# Binder replacements against a Flavobacteriales methyltransferase domain

The target was a methyltransferase type 11 domain-containing protein from Flavobacteriales.

Target sequence, possibly a single domain: MNYSLKNKKILHVAPEENLSKYLKNLSTSYISIDLHDKDVMIKMDVTNLEFKDKMFDLILCNHVLEHIQDDIKAMKELYRVLNNNGLAILQVPISYQLEKTFEDFSIVEEKERLMNFGQEDHVRIYGQDYFDRLKSVGFQVHKLYEPSEIGFNASFLRRTGLIENEKLIICFKQ

Starting minibinder sequence: MFSPEQRKFFIGVAILSALDEFEKYILGGPYSDPEQREKFGVLPENVDDNKTEEEIKQEFYDLLKKHGIEYQ

Structure prediction before any mutation:
């Protein structure tokens, strides 16, 4: 076995409950952060990470960047703290009908954000250029498109209510 | 080029991330409104109405088992 999480240093931003449990069981070096959630190990702003360069082998930061005005600054920080040959999973909702991300920071009211972005605390709808944003800060981006391999077939999606088109995006440093 | 163990790990992440989305946004989240879900491509609430929440969660656990992924 060439890939093991036991000795991998993991950073989990805004940790999801099931995923957090899974990662903690696989690794002895797990750190969680969030700006507002008191149930994390460290309260921290992802746009200004209080970690040294190249500290983590794996970063998970899912459904976070669409809430952050300066998402590029956050991506730069995530890239900075990731080790060479490290992996990052940075999932966001993407509208594949959009070539360009729709963002308008003058929209600050919750009602207006809900109307324009689909959620009261979103500041954008990412388009296909999300991948270009990731690449612009240095990430190499690999799209793992395995719906049949994962088992997200039409029957499963209907039974669970998941939307087809969720792709797992793997980002690499180097 | 991912090893079989790496691919298994990524599959586990995908399934558990989807389960977390189901629990957060489908059952009690802001996207319970079907019109908003369709507008922004959010997960529809329309699941098989003969299944309970726990029966749907079991679909995710069964999928993990199918891939040999241990999750409590």
């Amino acid at each position: 076995m060439n890939y093991s999480l036991k000795n991998k240093k993991i950073l989990h931003v805004a940790p999801e409950e099931n995923l957090s449990k899974y990662l903690k069981n696989l690794s002895t070096s797990y750190i969680s952060i969030d700006l507002h959630d008191k149930d994390v190990m460290i309260k921290m702003d992802v746009t200004n990470l209080e970690f040294k360069d190249k500290m983590f082998d794996l970063i998970l930061c899912n459904h976070v960047l669409e809430h952050i005005q300066d998402d590029i600054k956050a991506m730069k920080e995530l890239y900075r703290v990731l080790n060479n040959n490290g992996l990052a999973i940075l999932q966001v909702p993407i509208s594949y009908q959009l070539e360009k991300t729709f963002e308008d920071f003058s929209i600050v009211e919750e009602k207006e954000r809900l109307m324009n972005f689909g959620q009261e605390d979103h500041v954008r709808i990412y388009g296909q250029d999300y991948f270009d944003r990731l690449k612009s800060v240095g990430f190499q981006v690999h799209k793992l498109y395995e719906p049949s391999e994962i088992g997200f077939n039409a029957s499963f999606l209907r039974r669970t209510g998941l939307i087809e088109n969720e792709k797992l995006i793997i980002c690499f440093k180097q | 080029m991912f090893s079989p163990e790496q691919r298994k790990f990524f599959i586990g992440v995908a399934i558990l991330s989807a389960l977390d989305e189901f629990e957060k946004y489908i059952l009690g989240g802001p996207y319970s409104d079907p019109e908003q879900r369709e507008k922004f491509g959010v997960l529809p609430e329309n699941v098989d109405d003969n299944k309970t929440e726990e029966e749907i969660k079991q679909e995710f656990y069964d999928l993990l088992k199918k891939h040999g992924i241990e999750y409590q």

All structures and binding changes came from computed predictions of each variant's interface, and none was measured.

## R to Q at position 7, I to K at position 11

With R to Q at position 7 and I to K at position 11, the modelled complex appeared as stable as the running best, the starting design. In the binder's first helix, Q7 gave up a salt bridge to target E149, and K11 lay against target Y145 instead of I150. Neither old contact seemed essential. The starting design stayed.

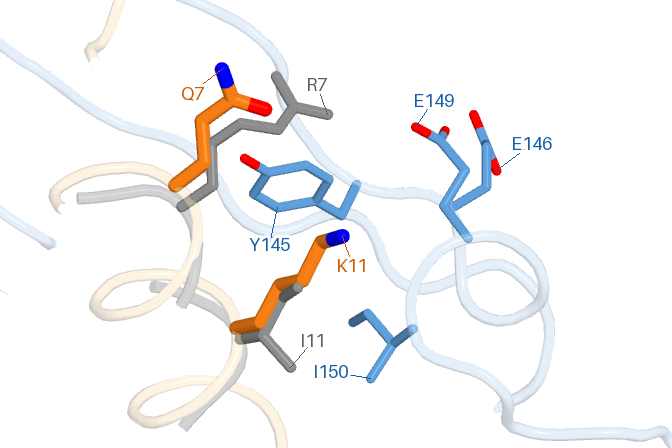
Binder replacements R to Q at position 7 and I to K at position 11, with old side chains gray, new ones orange, and target Y145, E149 and I150 blue. Here and below, any dashes link polar atoms that lie close in one sampled model; the text follows the consensus of the predictions, so the two can differ.

## R to Q at position 7, K to L at position 39, I to T at position 56

For R to Q at position 7, K to L at position 39 and I to T at position 56, predicted binding was up. In the binder's second helix, K39 had hydrogen-bonded to the backbone of target M115. L39 instead rested against target S95 and Q97, its backbone bonding to S95. In the third helix, T56 exchanged contact with target T160 for a hydrogen bond to target R159. No replacement was isolated, and all three were carried forward.

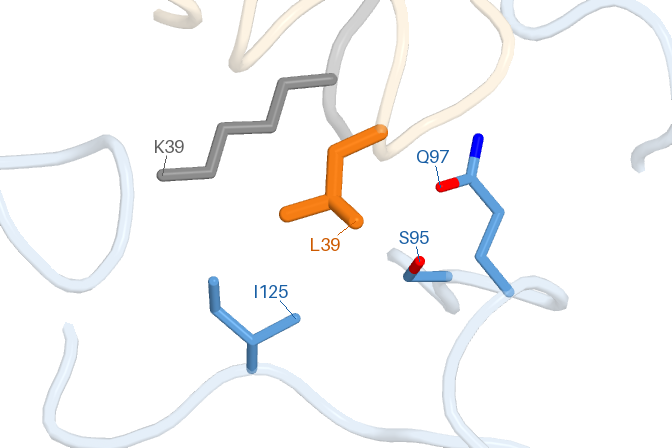
K to L at position 39 near target S95, Q97 and I125, with the old binder overlaid on the new pose.

## D to S at position 20, E to Q at position 59

Predicted binding with D to S at position 20 and E to Q at position 59 resembled that of the running best. Binder S20 still hydrogen-bonded to target N18 but lacked the aspartate's bonds to the target backbone. Binder Q59 turned a salt bridge with target R159 into a hydrogen bond. Neutral polar groups apparently sufficed, though neither was kept.

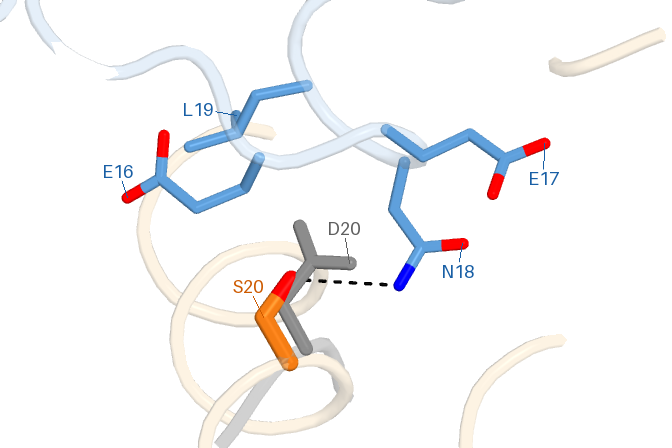
D to S at position 20 beside target E16, E17, N18 and L19.

## L to P at position 16, A to L at position 18

Carrying L to P at position 16 and A to L at position 18, the modelled complex appeared less stable than the running best. Binder P16 lost contact with target L19, while binder L18 met target F152 and L162 just as alanine had. Proline lacks the backbone hydrogen that a helix uses and may have strained the first helix, although crowding by leucine was also possible. Both were dropped.

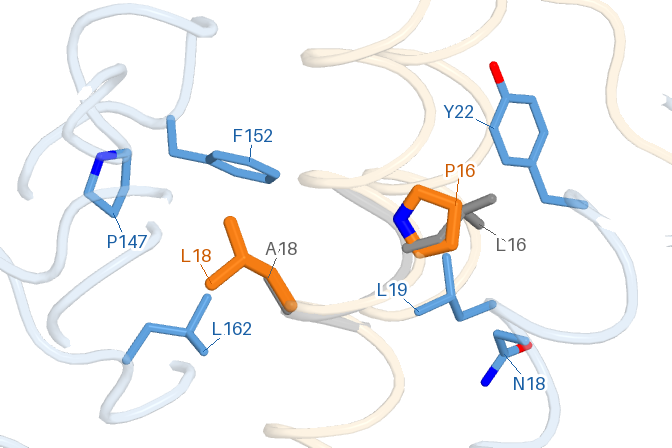
L to P at position 16 and A to L at position 18 among target L19, Y22, F152 and L162.

## F to I at position 10, E to P at position 38, L to K at position 63

The prediction for F to I at position 10, E to P at position 38 and L to K at position 63 was that binding went down. The smaller binder I10 no longer reached target L87 and L168, and binder P38 lost a backbone hydrogen bond to target Q97. Binder K63 brought a charge beside target F152 and F156. The pose also shifted, further obscuring which replacement mattered. None was retained.

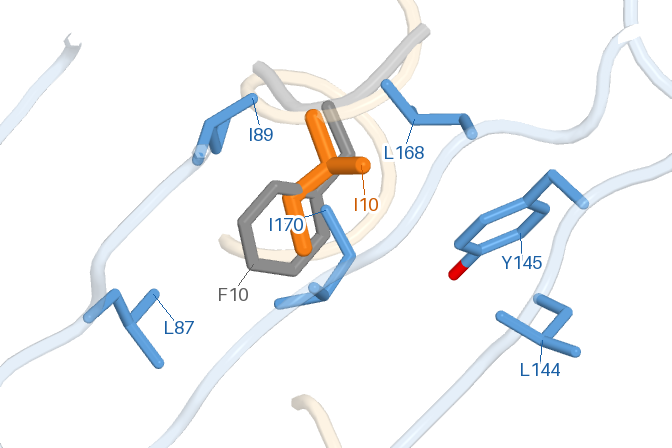
F to I at position 10 with target L87, Y145, L168 and I170.

## V to F at position 13, I to D at position 69

Predicted binding with V to F at position 13 and I to D at position 69 trailed that of the running best. Binder V13 had met target L19 and I89; phenylalanine also reached L60 and L168, but may have been too bulky. In the binder's tail, charged D69 lost the isoleucine's hydrophobic contact with target Y22. Either could explain the decline, and both were discarded.

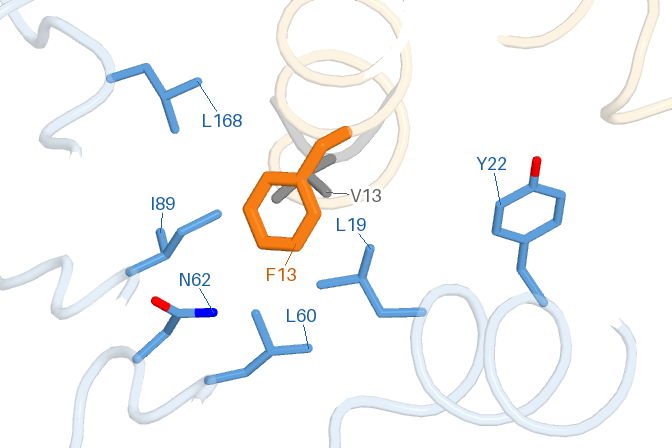
V to F at position 13 among target L19, L60, I89 and L168.

## Q to Y at position 36, G to N at position 41

With Q to Y at position 36 and G to N at position 41, the complex was predicted to be as stable as the running best. Binder Q36 had bonded to the backbone of target L114 and M115; tyrosine bonded to that of M115 and N116 and spread across neighbouring residues. Binder N41 added a hydrogen bond to target N165. The broader contact brought no evident benefit, and the running best stood.

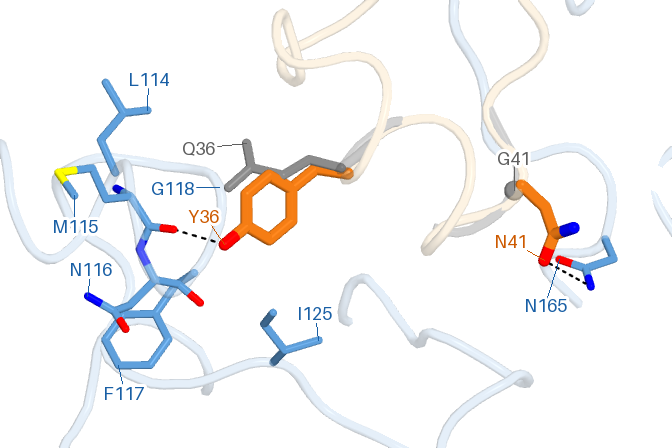
Q to Y at position 36 and G to N at position 41 near target M115, N116, F117 and N165.

## M to N at position 1, I to K at position 69

For M to N at position 1 and I to K at position 69, computed binding was down. Binder position 1 had no lasting hold on the target in either form, whereas K69 gave up contact with target Y22. Designs with either charge at position 69 had now fallen behind, suggesting that a hydrophobic side chain mattered there, though neither tested it alone. Both replacements were dropped.

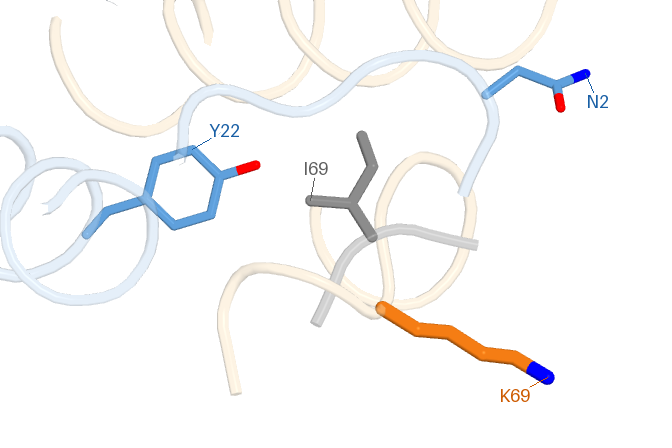
I to K at position 69 with target N2 and Y22.

## G to A at position 12, A to K at position 14

Predicted binding with G to A at position 12 and A to K at position 14 surpassed that of the running best. Binder A12 settled against target Y22, which glycine had only grazed, and alanine also generally favors a helix. Binder A14 had scarcely reached the target. Lysine extended along target Y145, P147 and I150 and hydrogen-bonded to the backbone of E166, plausibly using both its hydrocarbon stem and its polar tip. Both were carried forward, their separate contributions unknown.

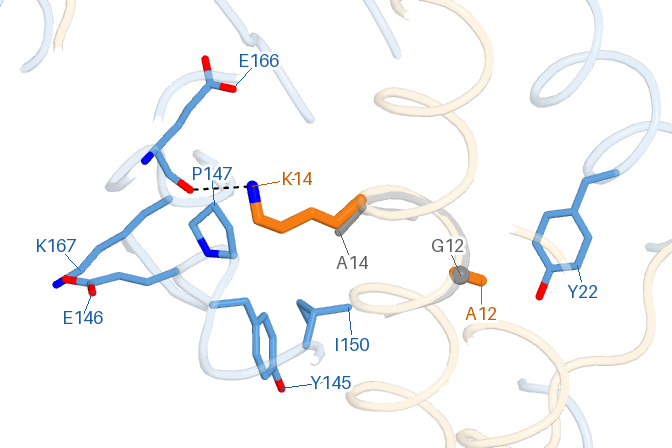
G to A at position 12 and A to K at position 14 with target Y22, Y145, P147, I150 and E166.

## L to M at position 19, E to T at position 23, D to G at position 49

Carrying L to M at position 19, E to T at position 23 and D to G at position 49, the modelled complex appeared less stable than the running best. Binder M19 preserved contact with target N18, but binder T23 lost the hydrogen bond to it. In the binder's loop, G49 gave up a hydrogen bond to target S155 and a salt bridge to R159. These polar losses offered a likely explanation, and the design was set aside.

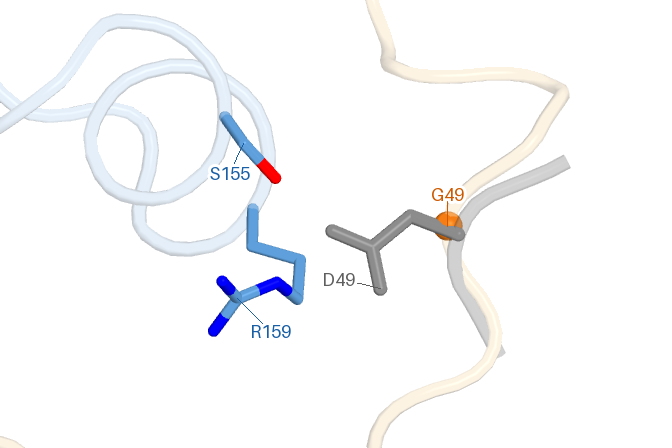
D to G at position 49 beside target S155 and R159.

## L to D at position 27, K to Q at position 51

The call for L to D at position 27 and K to Q at position 51 was that predicted binding stayed flat. Binder Q51 remained against target R159 without the lysine's like charge. Binder D27 lost the leucine's contact with that arginine and formed no salt bridge in its place. The effects may have cancelled or both been small. Neither replacement was kept.

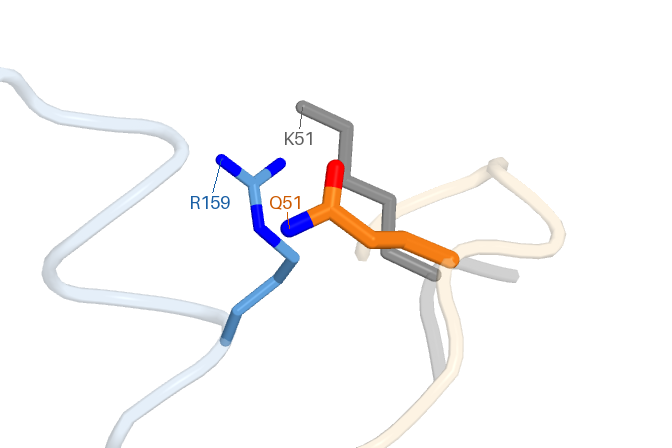
K to Q at position 51 beside target R159.

## F to L at position 9, E to A at position 45

Computed binding with F to L at position 9 and E to A at position 45 resembled that of the running best. Binder L9 retained target L5 and L58 but lost the ring's reach to Y3, Y22 and L23. Binder position 45 only brushed target R158 in either form. The contacts did not explain this tolerance, and the running best was unchanged.

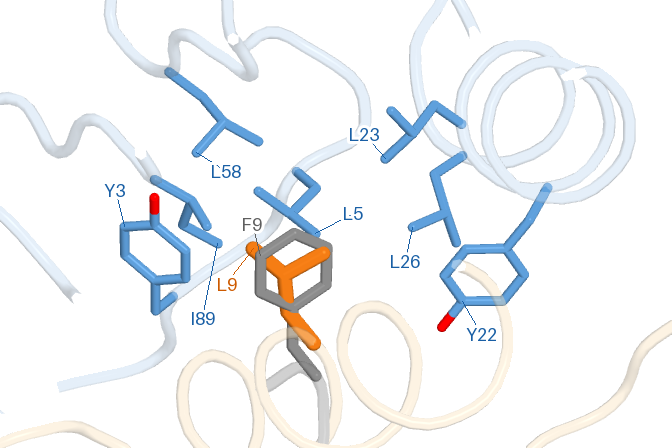
F to L at position 9 among target Y3, L5, Y22, L23 and L58.

## E to S at position 5, L to M at position 27

With E to S at position 5 and L to M at position 27, the modelled complex appeared as stable as the running best. Binder E5 had leaned on target Y3, which the shorter serine hardly reached, so that contact seemed dispensable. Binder M27 lay against target R159 much as leucine had. Neither was adopted.

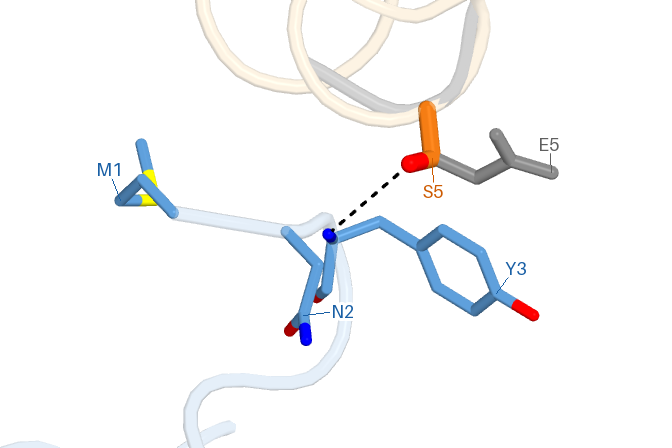
E to S at position 5 near target M1, N2 and Y3.

## K to M at position 8, E to Y at position 21

For K to M at position 8 and E to Y at position 21, expected binding was flat. Binder M8 could not make the lysine's hydrogen bond to the backbone of target M1, and binder Y21 met target L162 as glutamate had. A bond to the target's chain end may have been worth little. The running best remained.

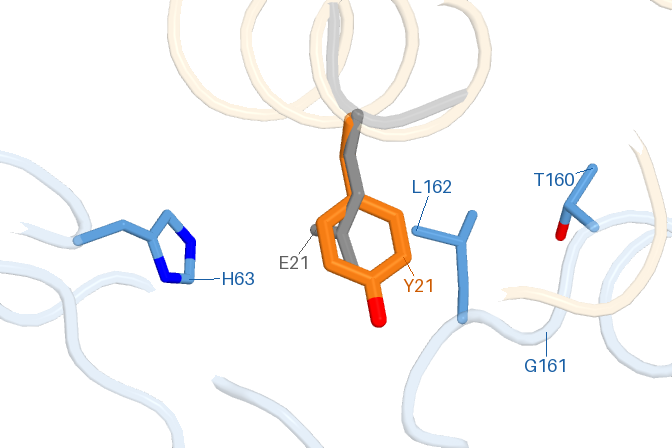
E to Y at position 21 near target H63, T160, G161 and L162.

## P to M at position 30, H to F at position 67

Predicted binding with P to M at position 30 and H to F at position 67 was similar to that of the running best. Binder M30 turned a glancing contact with target Q119 into a closer one with a backbone hydrogen bond. Binder F67 stayed against target I150 but lost the histidine's bond to its backbone. Gain and loss may have balanced, and neither was carried forward.

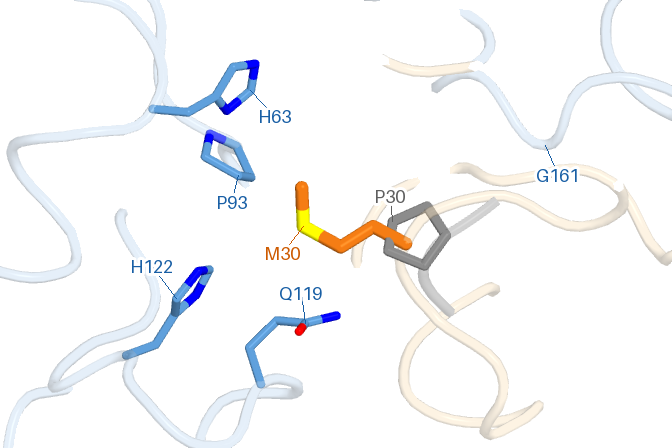
P to M at position 30 near target H63, Q119 and G161.

## V to W at position 13, G to K at position 41

Carrying V to W at position 13 and G to K at position 41, the modelled complex appeared far less stable than the running best. Binder K41 preserved the backbone bond to target E164. Binder W13 kept the valine's contacts with target L19, L60 and I89 but extended to L168 and the polar N62 and Q91, while binder F9 lost target Y22. Overfilling of this site would fit both aromatic designs at position 13, although each included another replacement. Both changes were discarded.

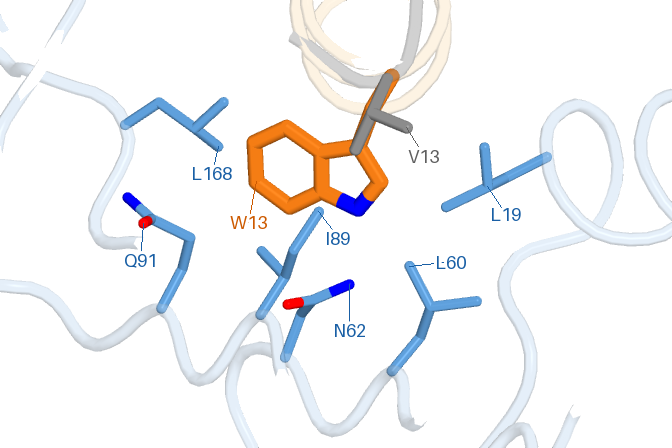
V to W at position 13 among target L19, L60, N62, I89 and Q91.

## I to G at position 26, E to P at position 45

For I to G at position 26 and E to P at position 45, predicted binding was up. Before and after, these binder loop positions only skimmed target T160 and R158, respectively, so their own contacts did not explain the gain. Glycine's freedom and proline's rigidity might have suited the loops' bound shapes. Elsewhere, binder I15 gained contact with target F152, and binder L39 and F40 with target L98 and S95. Both replacements were carried forward.

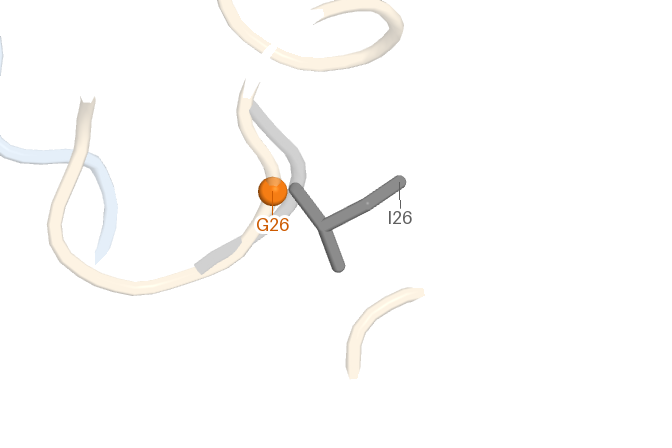
I to G at position 26, with no target residue near enough to draw.

## Q to E at position 6, Q to P at position 72

Predicted binding with Q to E at position 6 and Q to P at position 72 resembled that of the running best. Binder E6 rested on target Y3, where glutamine had grazed target M1, and binder P72 lost a faint contact with target K21. Both positions seemed peripheral, and neither replacement was kept.

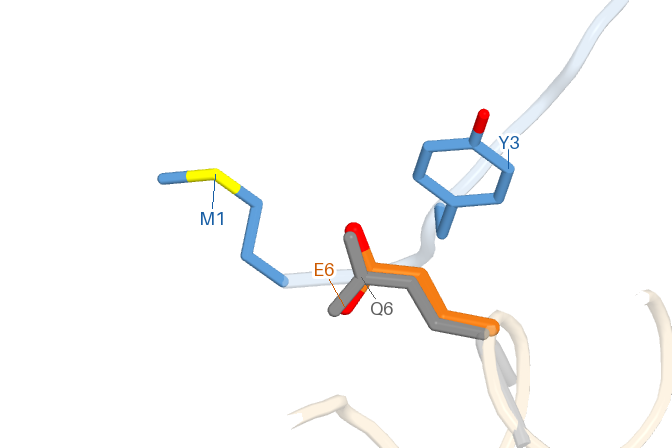
Q to E at position 6 beside target M1 and Y3.

## What the predictions favored

The best design overall carried Q7, A12, K14, G26, L39, P45 and T56. It was predicted to bind far better than the start, with a confidently modelled interface.

Final sequence: MFSPEQQKFFIAVKILSALDEFEKYGLGGPYSDPEQRELFGVLPPNVDDNKTEEETKQEFYDLLKKHGIEYQ

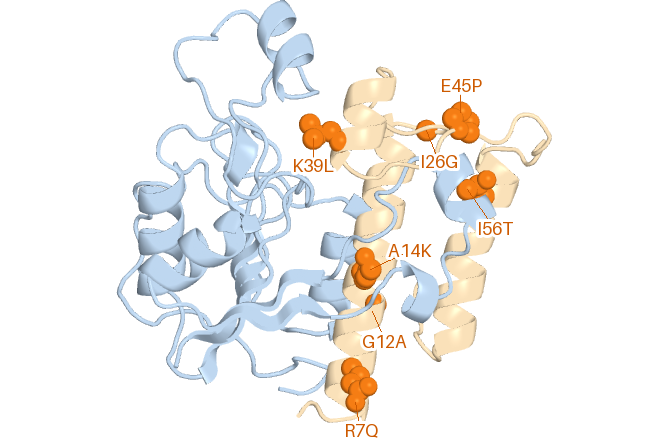
The whole final complex, with the target pale blue, the binder pale orange and side chains that differ from the start as orange spheres.

The predictions favored a first helix with a hydrophobic face sized to the target. Binder F9, F10, V13 and L16 covered a surface including target L19, Y22, L58, I89 and I170, while binder I11, I15 and A18 met the patch around target I150 and F152. Leucine was tolerated at position 9, and position 13 seemed to need a compact side chain. Alanine at 12 together with a long, polar-tipped lysine at 14 improved predicted binding.

Beyond that face, the favored design placed hydrophobic binder L39 and F40 around target S95, binder F60 and L63 by target F156 and F152, and binder I69 on target Y22. Polar binder residues at 20 and 23 engaged target N18, and those at 49, 56 and 59 engaged target R159, with charge apparently optional at 20 and 59. Glycine at 26 and proline at 45 were favored as a pair, perhaps for loop shape.

The predictions disfavored designs with aromatic bulk at binder position 13, charge at 63 or 69, proline at helical positions 16 or 38, a smaller residue at 10, or lost polar bonds at 23 and 49. Each warning was inferred from combined replacements. Extra contact alone was a poor guide, since the steepest predicted decline came in a design whose new side chain touched more of the target.